# Antibody Fv design against a DUF2922 domain-containing protein from Paenibacillaceae

Target sequence: MKTLEMIFATSDGGTMRITVSNPKIPIDPAQVTAVMDLVVAKQLFATMSGRIIGKKSARVVDQTATPVSIA

Starting Fv, numbered sequentially along each chain: VH: EVQLVESGGGLIQPGGSLRLSCAASGLNLNNDFMHWVRQAPGKGLEWVSVLLSPEFTEYADSVKGRFTISRNNSKNTLYLQMNSLRAEDTAIYYCARQDGQSFDSWGQGTLVTVSS VL: DIQMTQSPSSVSASVGDRVTITCRASQGIYNNLAWYQQKPGKAPQLLIYAVSSLASGVPPRFSGSGSGTDFTLTITSLQPEDFASYYCQQNFGTVKFTFGGGTKVEIK

Co-folded model of the target and the binder:
């Protein structure tokens, strides 16, 4: 399963992570940037200890699980 | 003033398909996260889907794989393509705009009835 | 996904009463909580955002409080136009939103 993680800097010096499942592959960096810019400009998510002040990074996380047979 | 007008609801048999539309005015869909929310008769609100961009969408587990959210920028219209409809999909479907951490603008809703 | 448990499911009250509605998240959501009012036959309308901030045009008899997992909507002097259904909603850490099950405020 692939997940897009968008990481933002917060005003308290921390970070906030927003995730989207099953992003279209390959990732278009311009689309990620545009979405992240909207989050910052419109303050689409709030934090307890600060506000989102900028973009920090983004990544795609791909996790798989392989069953192990047990008896 | 933001206005959202849904259409495309109706009566359909189980297994059928419908496409809902949400015509927007007073906003540019490129600049907002847009959502679908539904409400079964006599029940509460259930979040259905969000469009962040044409490439980044998310769905409630109950509709994932059957519903597709999209938009047409030249028509400033949001869509919900609903396939493999089931009786439990019967609801009023609203489109909504996210402003900040909440939905500040809602359409009037369009009724979808899935019945034999 | 984060589950939102709202209580009570309904309350019967008279004009002038104080009404308290609670919403509990299955995990911490900080201040990512909103409340909506829905009158019969109408679309929902935003009432409170960020736990305690009143949306435009919302009278001061409405207030929100809470933090973490436990949140409260209070109407301090119920008016005839306040008989409606109320829903909490969150979107912490994800683009998915979830709603509470709703509370119907009915005239006694």
């Amino acid at each position: 399963m692939k997940t897009l993680e968008m990481i933002f800097a917060t005003s308290d010096g921390g970070t906030m992570r927003i995730t989207v499942s099953n992003p279209k592959i390959p990732i278009d960096p311009a689309q990620v940037t545009a979405v992240m810019d909207l989050v910052v400009a419109k303050q689409l998510f709030a934090t307890m200890s600060g506000r989102i002040i900028g973009k920090k990074s983004a990544r795609v996380v791909d996790q798989t699980a392989t069953p192990v047979s047990i008896a | 003033e933001v206005q959202l007008v849904e259409s495309g609801g109706g009566l359909i048999q189980p297994g059928g398909s419908l496409r809902l539309s949400c015509a927007a005015s007073g906003l540019n869909l490129n600049n907002d996260f847009m959502h679908w929310v539904r409400q079964a008769p006599g029940k509460g609100l259930e979040w259905v889907s969000v469009l962040l961009s044409p490439e980044f969408t998310e769905y409630a587990d109950s509709v994932k794989g059957r519903f597709t959210i999209s938009r047409n920028n030249s028509k400033n219209t949001l869509y919900l393509q609903m396939n493999s409809l089931r009786a439990e999909d019967t609801a009023i479907y609203y489109c909504a705009r996210q402003d900040g951490q909440s939905f500040d603008s809602w359409g009037q809703g369009t009724l979808v009835t899935v019945s034999s | 996904d984060i589950q939102m448990t709202q209580s009570p499911s309904s309350v019967s009250a008279s004009v002038g009463d104080r009404v308290t509605i609670t919403c509990r998240a299955s995990q911490g959501i900080y201040n990512n909580l909103a409340w909506y009012q829905q009158k019969p036959g109408k679309a929902p309308q935003l009432l409170i955002y960020a736990v305690s901030s009143l949306a435009s045009g919302v009278p001061p008899r409405f207030s929100g409080s809470g933090s973490g997992t436990d949140f409260t909507l209070t109407i301090t002097s119920l008016q005839p136009e306040d008989f409606a259904s109320y829903y909490c909603q969150q979107n912490f850490g994800t683009v998915k939103f979830t709603f509470g099950g709703g509370t119907k405020v009915e005239i006694k």

All structures and binding outcomes here come from prediction rather than laboratory measurement.

## Heavy P54R, heavy F56W and light G93L

In CDR-H2, heavy P54 grazes target Q31, while heavy F56 nestles among target L4, P23, I27, Q31, V32 and V35. Light G93, in CDR-L3, skims the target strand from M16 to T19.

The modelled interaction gets much weaker, so the starting design remains the current lead. Heavy R54 adds little, and light L93 meets target M16. Heavy W56 keeps target V35 but trades its other partners for M6 and V20, suggesting that the larger ring fits the original pocket poorly.

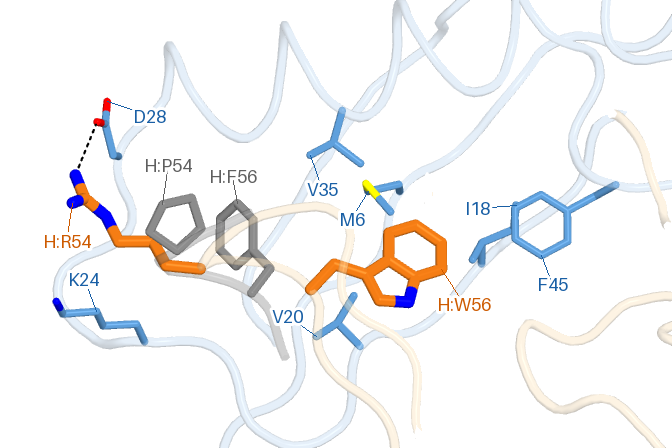
Heavy F56W and P54R near target M6, V20, K24 and V35, with old side chains gray, new ones orange and target residues blue. The close-ups each come from a single predicted structure, whose polar contacts are dashed; the text follows the consensus of the predictions, so the two can differ.

## Heavy Q101R and light G93F

Heavy Q101, in CDR-H3, hydrogen-bonds to the target Q43 backbone and rests against F45 and A46. Light G93 has only glancing contacts.

This mutant underperforms in silico. Heavy R101 lies along target L44, F45 and A46 without the hydrogen bond, and light F93 finds no firm contact. Both swaps may add bulk for little return.

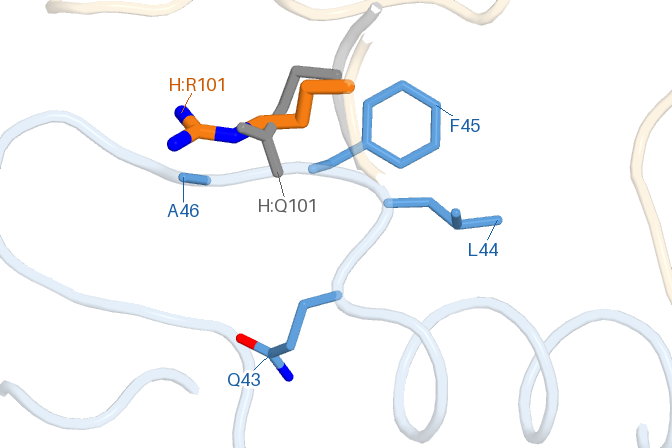
Heavy Q101R beside target Q43, L44, F45 and A46.

## Heavy E55S and light N32G

Heavy E55 touches target K24 and Q31, shares a backbone hydrogen bond with K24, and sits near the like-charged target D28. Light N32, in CDR-L1, hydrogen-bonds to the target A46 backbone.

The mutant is far more likely to bind, by the model, and becomes the current lead. Heavy S55 keeps the backbone link and adds hydrogen bonds to target Q31, while light G32 gives up its bond. Relief of charge repulsion and a better polar fit plausibly explain the gain, though the swaps are not tested separately.

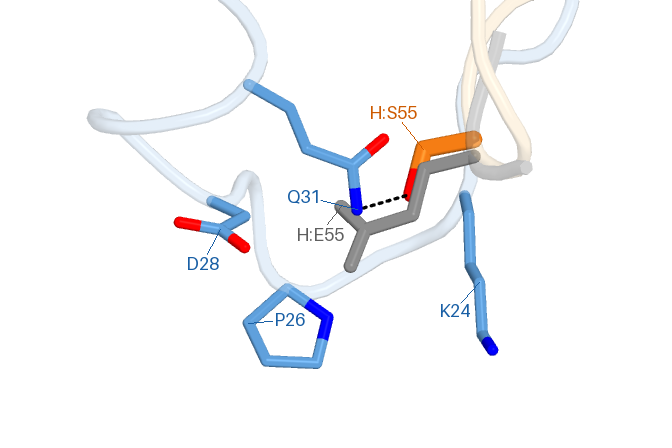
Heavy E55S among target K24, P26, D28 and Q31.

## Heavy P54I and heavy F56R

Heavy P54 only brushes target Q31, whereas heavy F56 fills the largely nonpolar pocket around target L4, P23, V32 and V35.

The modelled interaction is much weaker, and no reliable binding arrangement emerges. Burying arginine's charge there would be costly, and losing proline may loosen the loop, but both explanations are inferences.

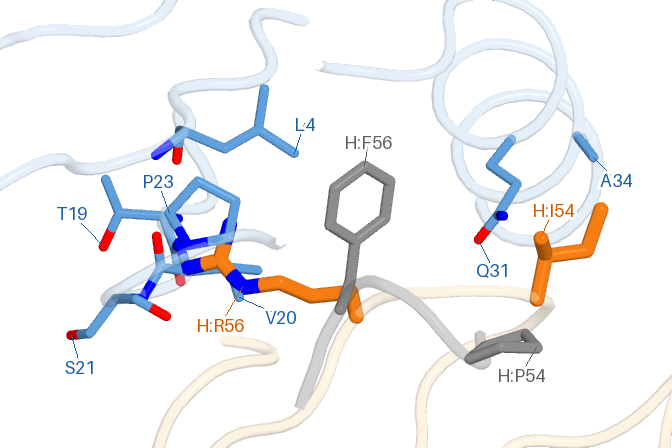
Heavy F56R and P54I laid onto the earlier design's pose, near target L4, V20, P23 and Q31.

## Heavy N31E, heavy P54I and light V95L

Heavy N31, in CDR-H1, makes a backbone hydrogen bond to target K42. Heavy P54 sits lightly by target Q31, and light V95, in CDR-L3, touches target F45.

In silico, the mutant falls far short of the current lead. Heavy E31 keeps the bond, heavy I54 stays peripheral, and light L95 adds target I18 and V20. These contacts do not explain the drop. Every mutant lacking heavy P54 does badly, so the proline may help shape CDR-H2.

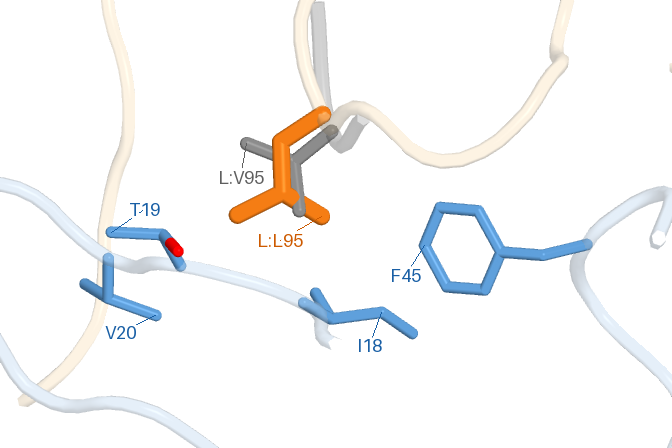
Light V95L near target I18, T19, V20 and F45.

## Heavy L52D and heavy G100P

Heavy L52, in CDR-H2, leans on V35 of the target helix. Heavy G100, in CDR-H3, passes loosely by target K42, Q43 and L44.

Binding becomes far less likely, by the model, which cannot place the antibody with confidence. Aspartate probably suits the nonpolar helix face poorly, and proline could distort CDR-H3.

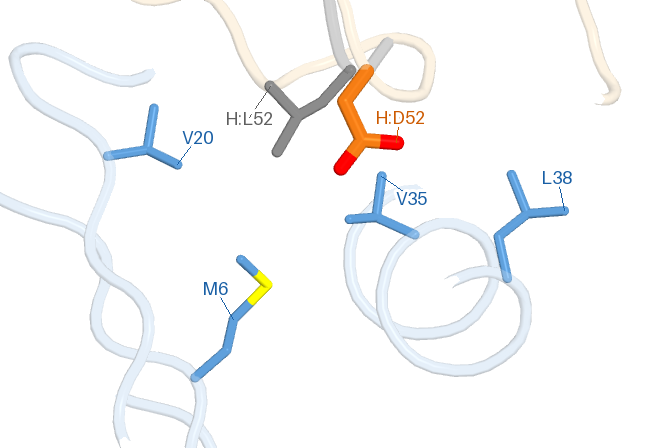
Heavy L52D laid onto the earlier design's pose, near target M6, V20, V35 and L38.

## Heavy L52Y, heavy S53R and heavy G100V

Heavy L52 contacts target V35, heavy S53 hydrogen-bonds to target Q31, and heavy G100 skirts target K42 to L44.

The mutant underperforms heavily in silico and has no dependable pose. Tyrosine and arginine may crowd the helix, although heavy V100 could also contribute. Together with L52D, this hints that heavy 52 needs a medium-sized nonpolar side chain.

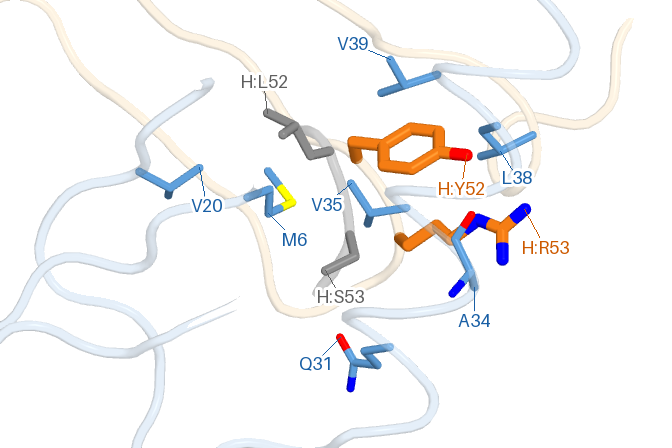
Heavy L52Y and S53R laid onto the earlier design's pose, near target Q31, A34, V35 and L38.

## Heavy G100F, heavy F103L and light V95P

Heavy G100 makes only faint contact around target Q43, and heavy F103 has no persistent target partner. Light V95 rests against target F45.

The modelled interaction gets stronger, and all three swaps enter the current lead. Heavy F100 lies against target Q43 and forms a backbone hydrogen bond with K42. Light P95 reaches target I18, V20 and F45, much as leucine did, so its compact, rigid ring may matter more than its reach. Heavy L103 stays off the target, making any effect probably indirect.

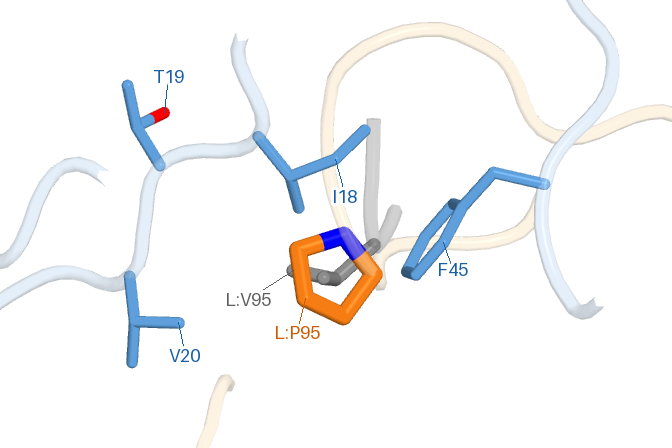
Light V95P beside target I18, T19, V20 and F45.

## Light Y30S and light G32N

In CDR-L1, light Y30 covers target T47 and M48, and light G32 scarcely reaches target A46. The second swap restores the starting residue.

This mutant outperforms the current lead in silico and replaces it. Light S30 hydrogen-bonds to the target T47 backbone while still touching M48, and light N32 sits against target A46. Small polar side chains seem suited to this loop's accessible backbone. The reversion also suggests that heavy E55S drove the earlier gain.

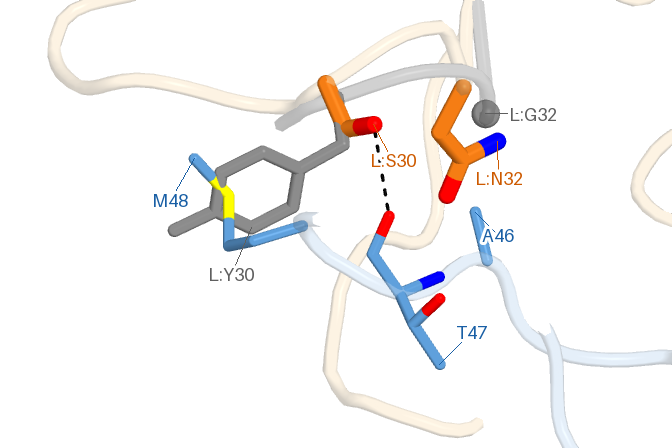
Light Y30S and G32N along target A46, T47 and M48.

## Heavy F100G and light P95F

Heavy F100 rests on target Q43, and light P95 sits against target I18 and F45.

The modelled interaction weakens sharply. Heavy G100 loses close contact, while light F95 spreads across target M6, I18, V20, V39 and F45. Meanwhile heavy F33 loses target F45, and heavy Q98 loses its hydrogen bond to the target L44 backbone. The large ring may win its contacts by displacing its neighbours.

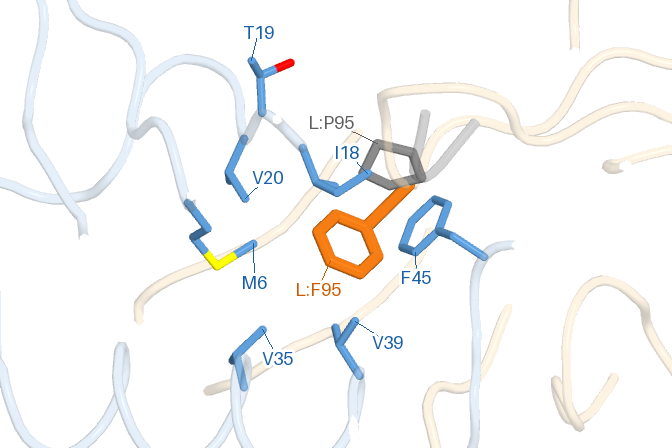
Light P95F among target M6, I18, V20, V39 and F45.

## Heavy E58Y and light S30Y

Heavy E58, in CDR-H2, touches target V20 and hydrogen-bonds to both the backbone and side chain of S21. Light S30 bonds to the target T47 backbone and touches M48.

By the model, this mutant is much less likely to bind. Heavy Y58 merely grazes target S21, and light Y30 retains only target M48. Both positions lose their hydrogen bonds, which aromatic bulk apparently cannot replace.

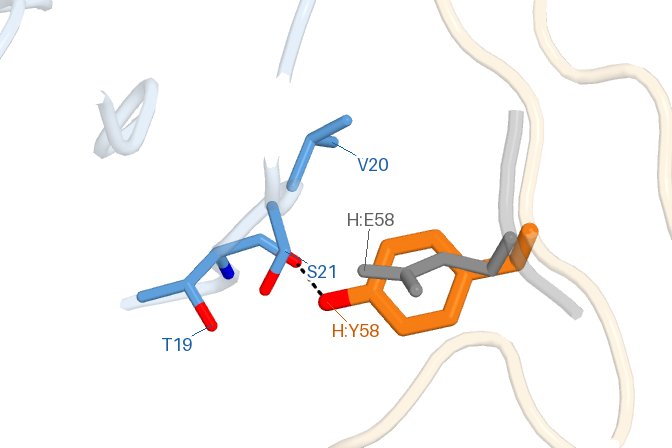
Heavy E58Y beside target T19, V20 and S21.

## Heavy S55N and light P95M

Heavy S55 hydrogen-bonds to target K24 through its backbone, and to target Q31 through both backbone and side chain. Light P95 contacts target I18 and F45.

The mutant underperforms by a wide margin in silico. Heavy N55 keeps the backbone bonds but loses the side-chain one, and light M95 adds target V20. Such modest changes explain little, though serine's close fit or proline's rigidity may be missed.

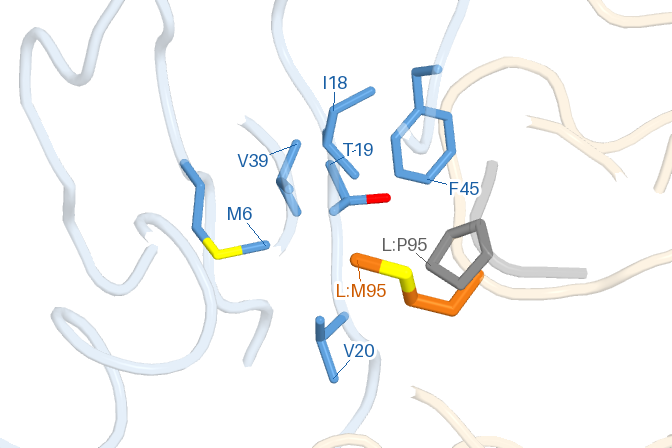
Light P95M near target M6, I18, V20 and F45.

## Heavy F56L, light S30Y and light P95Y

Heavy F56 is surrounded by target L4, P23, I27, Q31 and V32. Light S30 bonds to the target T47 backbone, and light P95 meets target I18 and F45.

The modelled interaction gets far weaker. Heavy L56 shifts toward target V20 and V35, leaving P23, I27 and Q31. Light Y30 drops the hydrogen bond, and light Y95 finds no new partner. Several losses may be adding up.

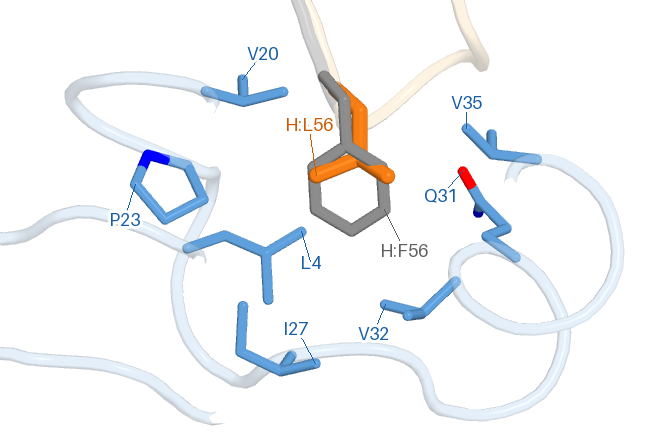
Heavy F56L among target L4, V20, P23, V32 and V35.

## Heavy F33W and heavy F56V

Heavy F33, in CDR-H1, occupies a hydrophobic patch formed by target V35, L38, V39, L44 and F45. Heavy F56 holds the pocket around target L4 and V32.

The model finds binding much less likely and offers no trustworthy pose. Tryptophan may overfill the first site while valine underfills the second, and their effects cannot be separated.

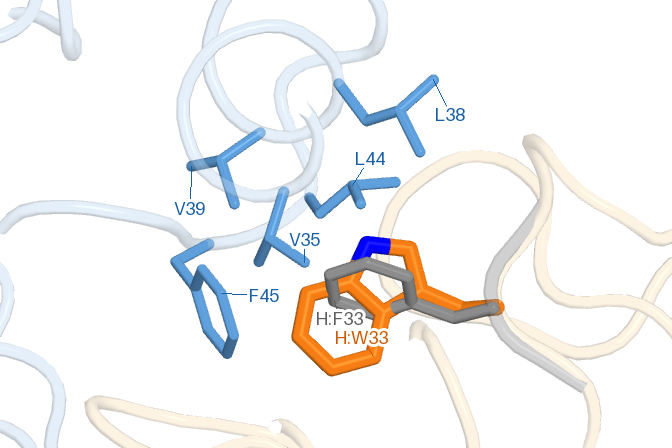
Heavy F33W laid onto the earlier design's pose, among target V35, L38, V39, L44 and F45.

## Heavy F56L and heavy F100G

Heavy F56 spans target L4, P23, I27, Q31 and V32, while heavy F100 lies against target Q43.

The mutant underperforms in silico. Heavy L56 keeps target L4, P23 and V32, exchanging I27 and Q31 for V20 and V35, and heavy G100 is only loosely engaged. Leucine may be a partial substitute for phenylalanine. The steeper drops when these swaps accompany light P95F, or light S30Y and P95Y, point to a cost from those light-chain changes.

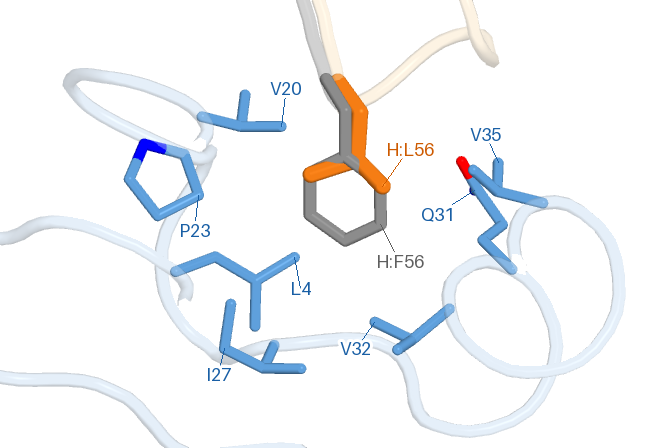
Heavy F56L near target L4, V20, P23, I27 and V32.

## Heavy F56T and heavy D99S

Heavy F56 sits in its pocket between target L4, P23 and V32. Heavy D99, in CDR-H3, has only marginal contact with target K42.

The modelled interaction becomes much weaker, with no credible pose. Threonine is probably too small and polar for the pocket, and removing aspartate may also cost some attraction to the lysine.

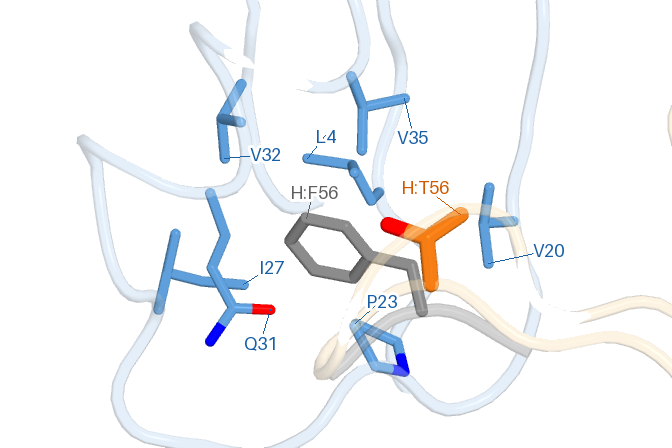
Heavy F56T laid onto the earlier design's pose, near target L4, P23, I27 and V32.

## The final design and what the target wants

The best design carries heavy E55S, G100F and F103L with light Y30S and V95P. It far outperforms the start in silico, and its interface is predicted with confidence.

Final sequence: VH: EVQLVESGGGLIQPGGSLRLSCAASGLNLNNDFMHWVRQAPGKGLEWVSVLLSPSFTEYADSVKGRFTISRNNSKNTLYLQMNSLRAEDTAIYYCARQDFQSLDSWGQGTLVTVSS VL: DIQMTQSPSSVSASVGDRVTITCRASQGISNNLAWYQQKPGKAPQLLIYAVSSLASGVPPRFSGSGSGTDFTLTITSLQPEDFASYYCQQNFGTPKFTFGGGTKVEIK

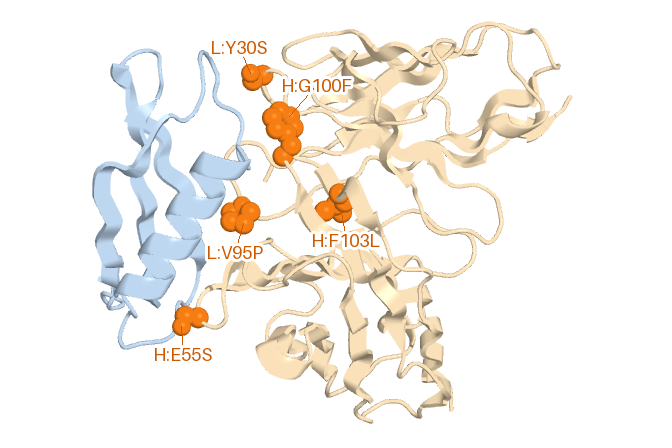
The whole final complex, with the target pale blue, the binder pale orange and side chains that differ from the start as orange spheres.

The predictions favor phenylalanine at heavy 33, against target V35, L38, V39, L44 and F45, and at heavy 56, against target L4, P23, I27 and V32. Heavy L52 adds nonpolar contact with target V35. Compact light P95 suits target I18 and F45, heavy F100 covers target Q43, and light F92 lies along target A46 to M48.

Around these, they favor well-placed polar groups. Heavy S53 and S55 bond to target Q31, heavy E58 to target S21, and heavy D32 forms a salt bridge with target K42. Heavy Q98 and Q101, with light S30 and N91, engage the target backbone at Q43, L44 and T47.

Since swaps always come in groups, the cautions are inferences. The predictions argue against charge in the nonpolar sites, an acidic residue near target D28, replacing heavy P54 or F56, enlarging light 95, and trading hydrogen bonds for bulk. Extra contacts alone do not ensure stronger predicted binding.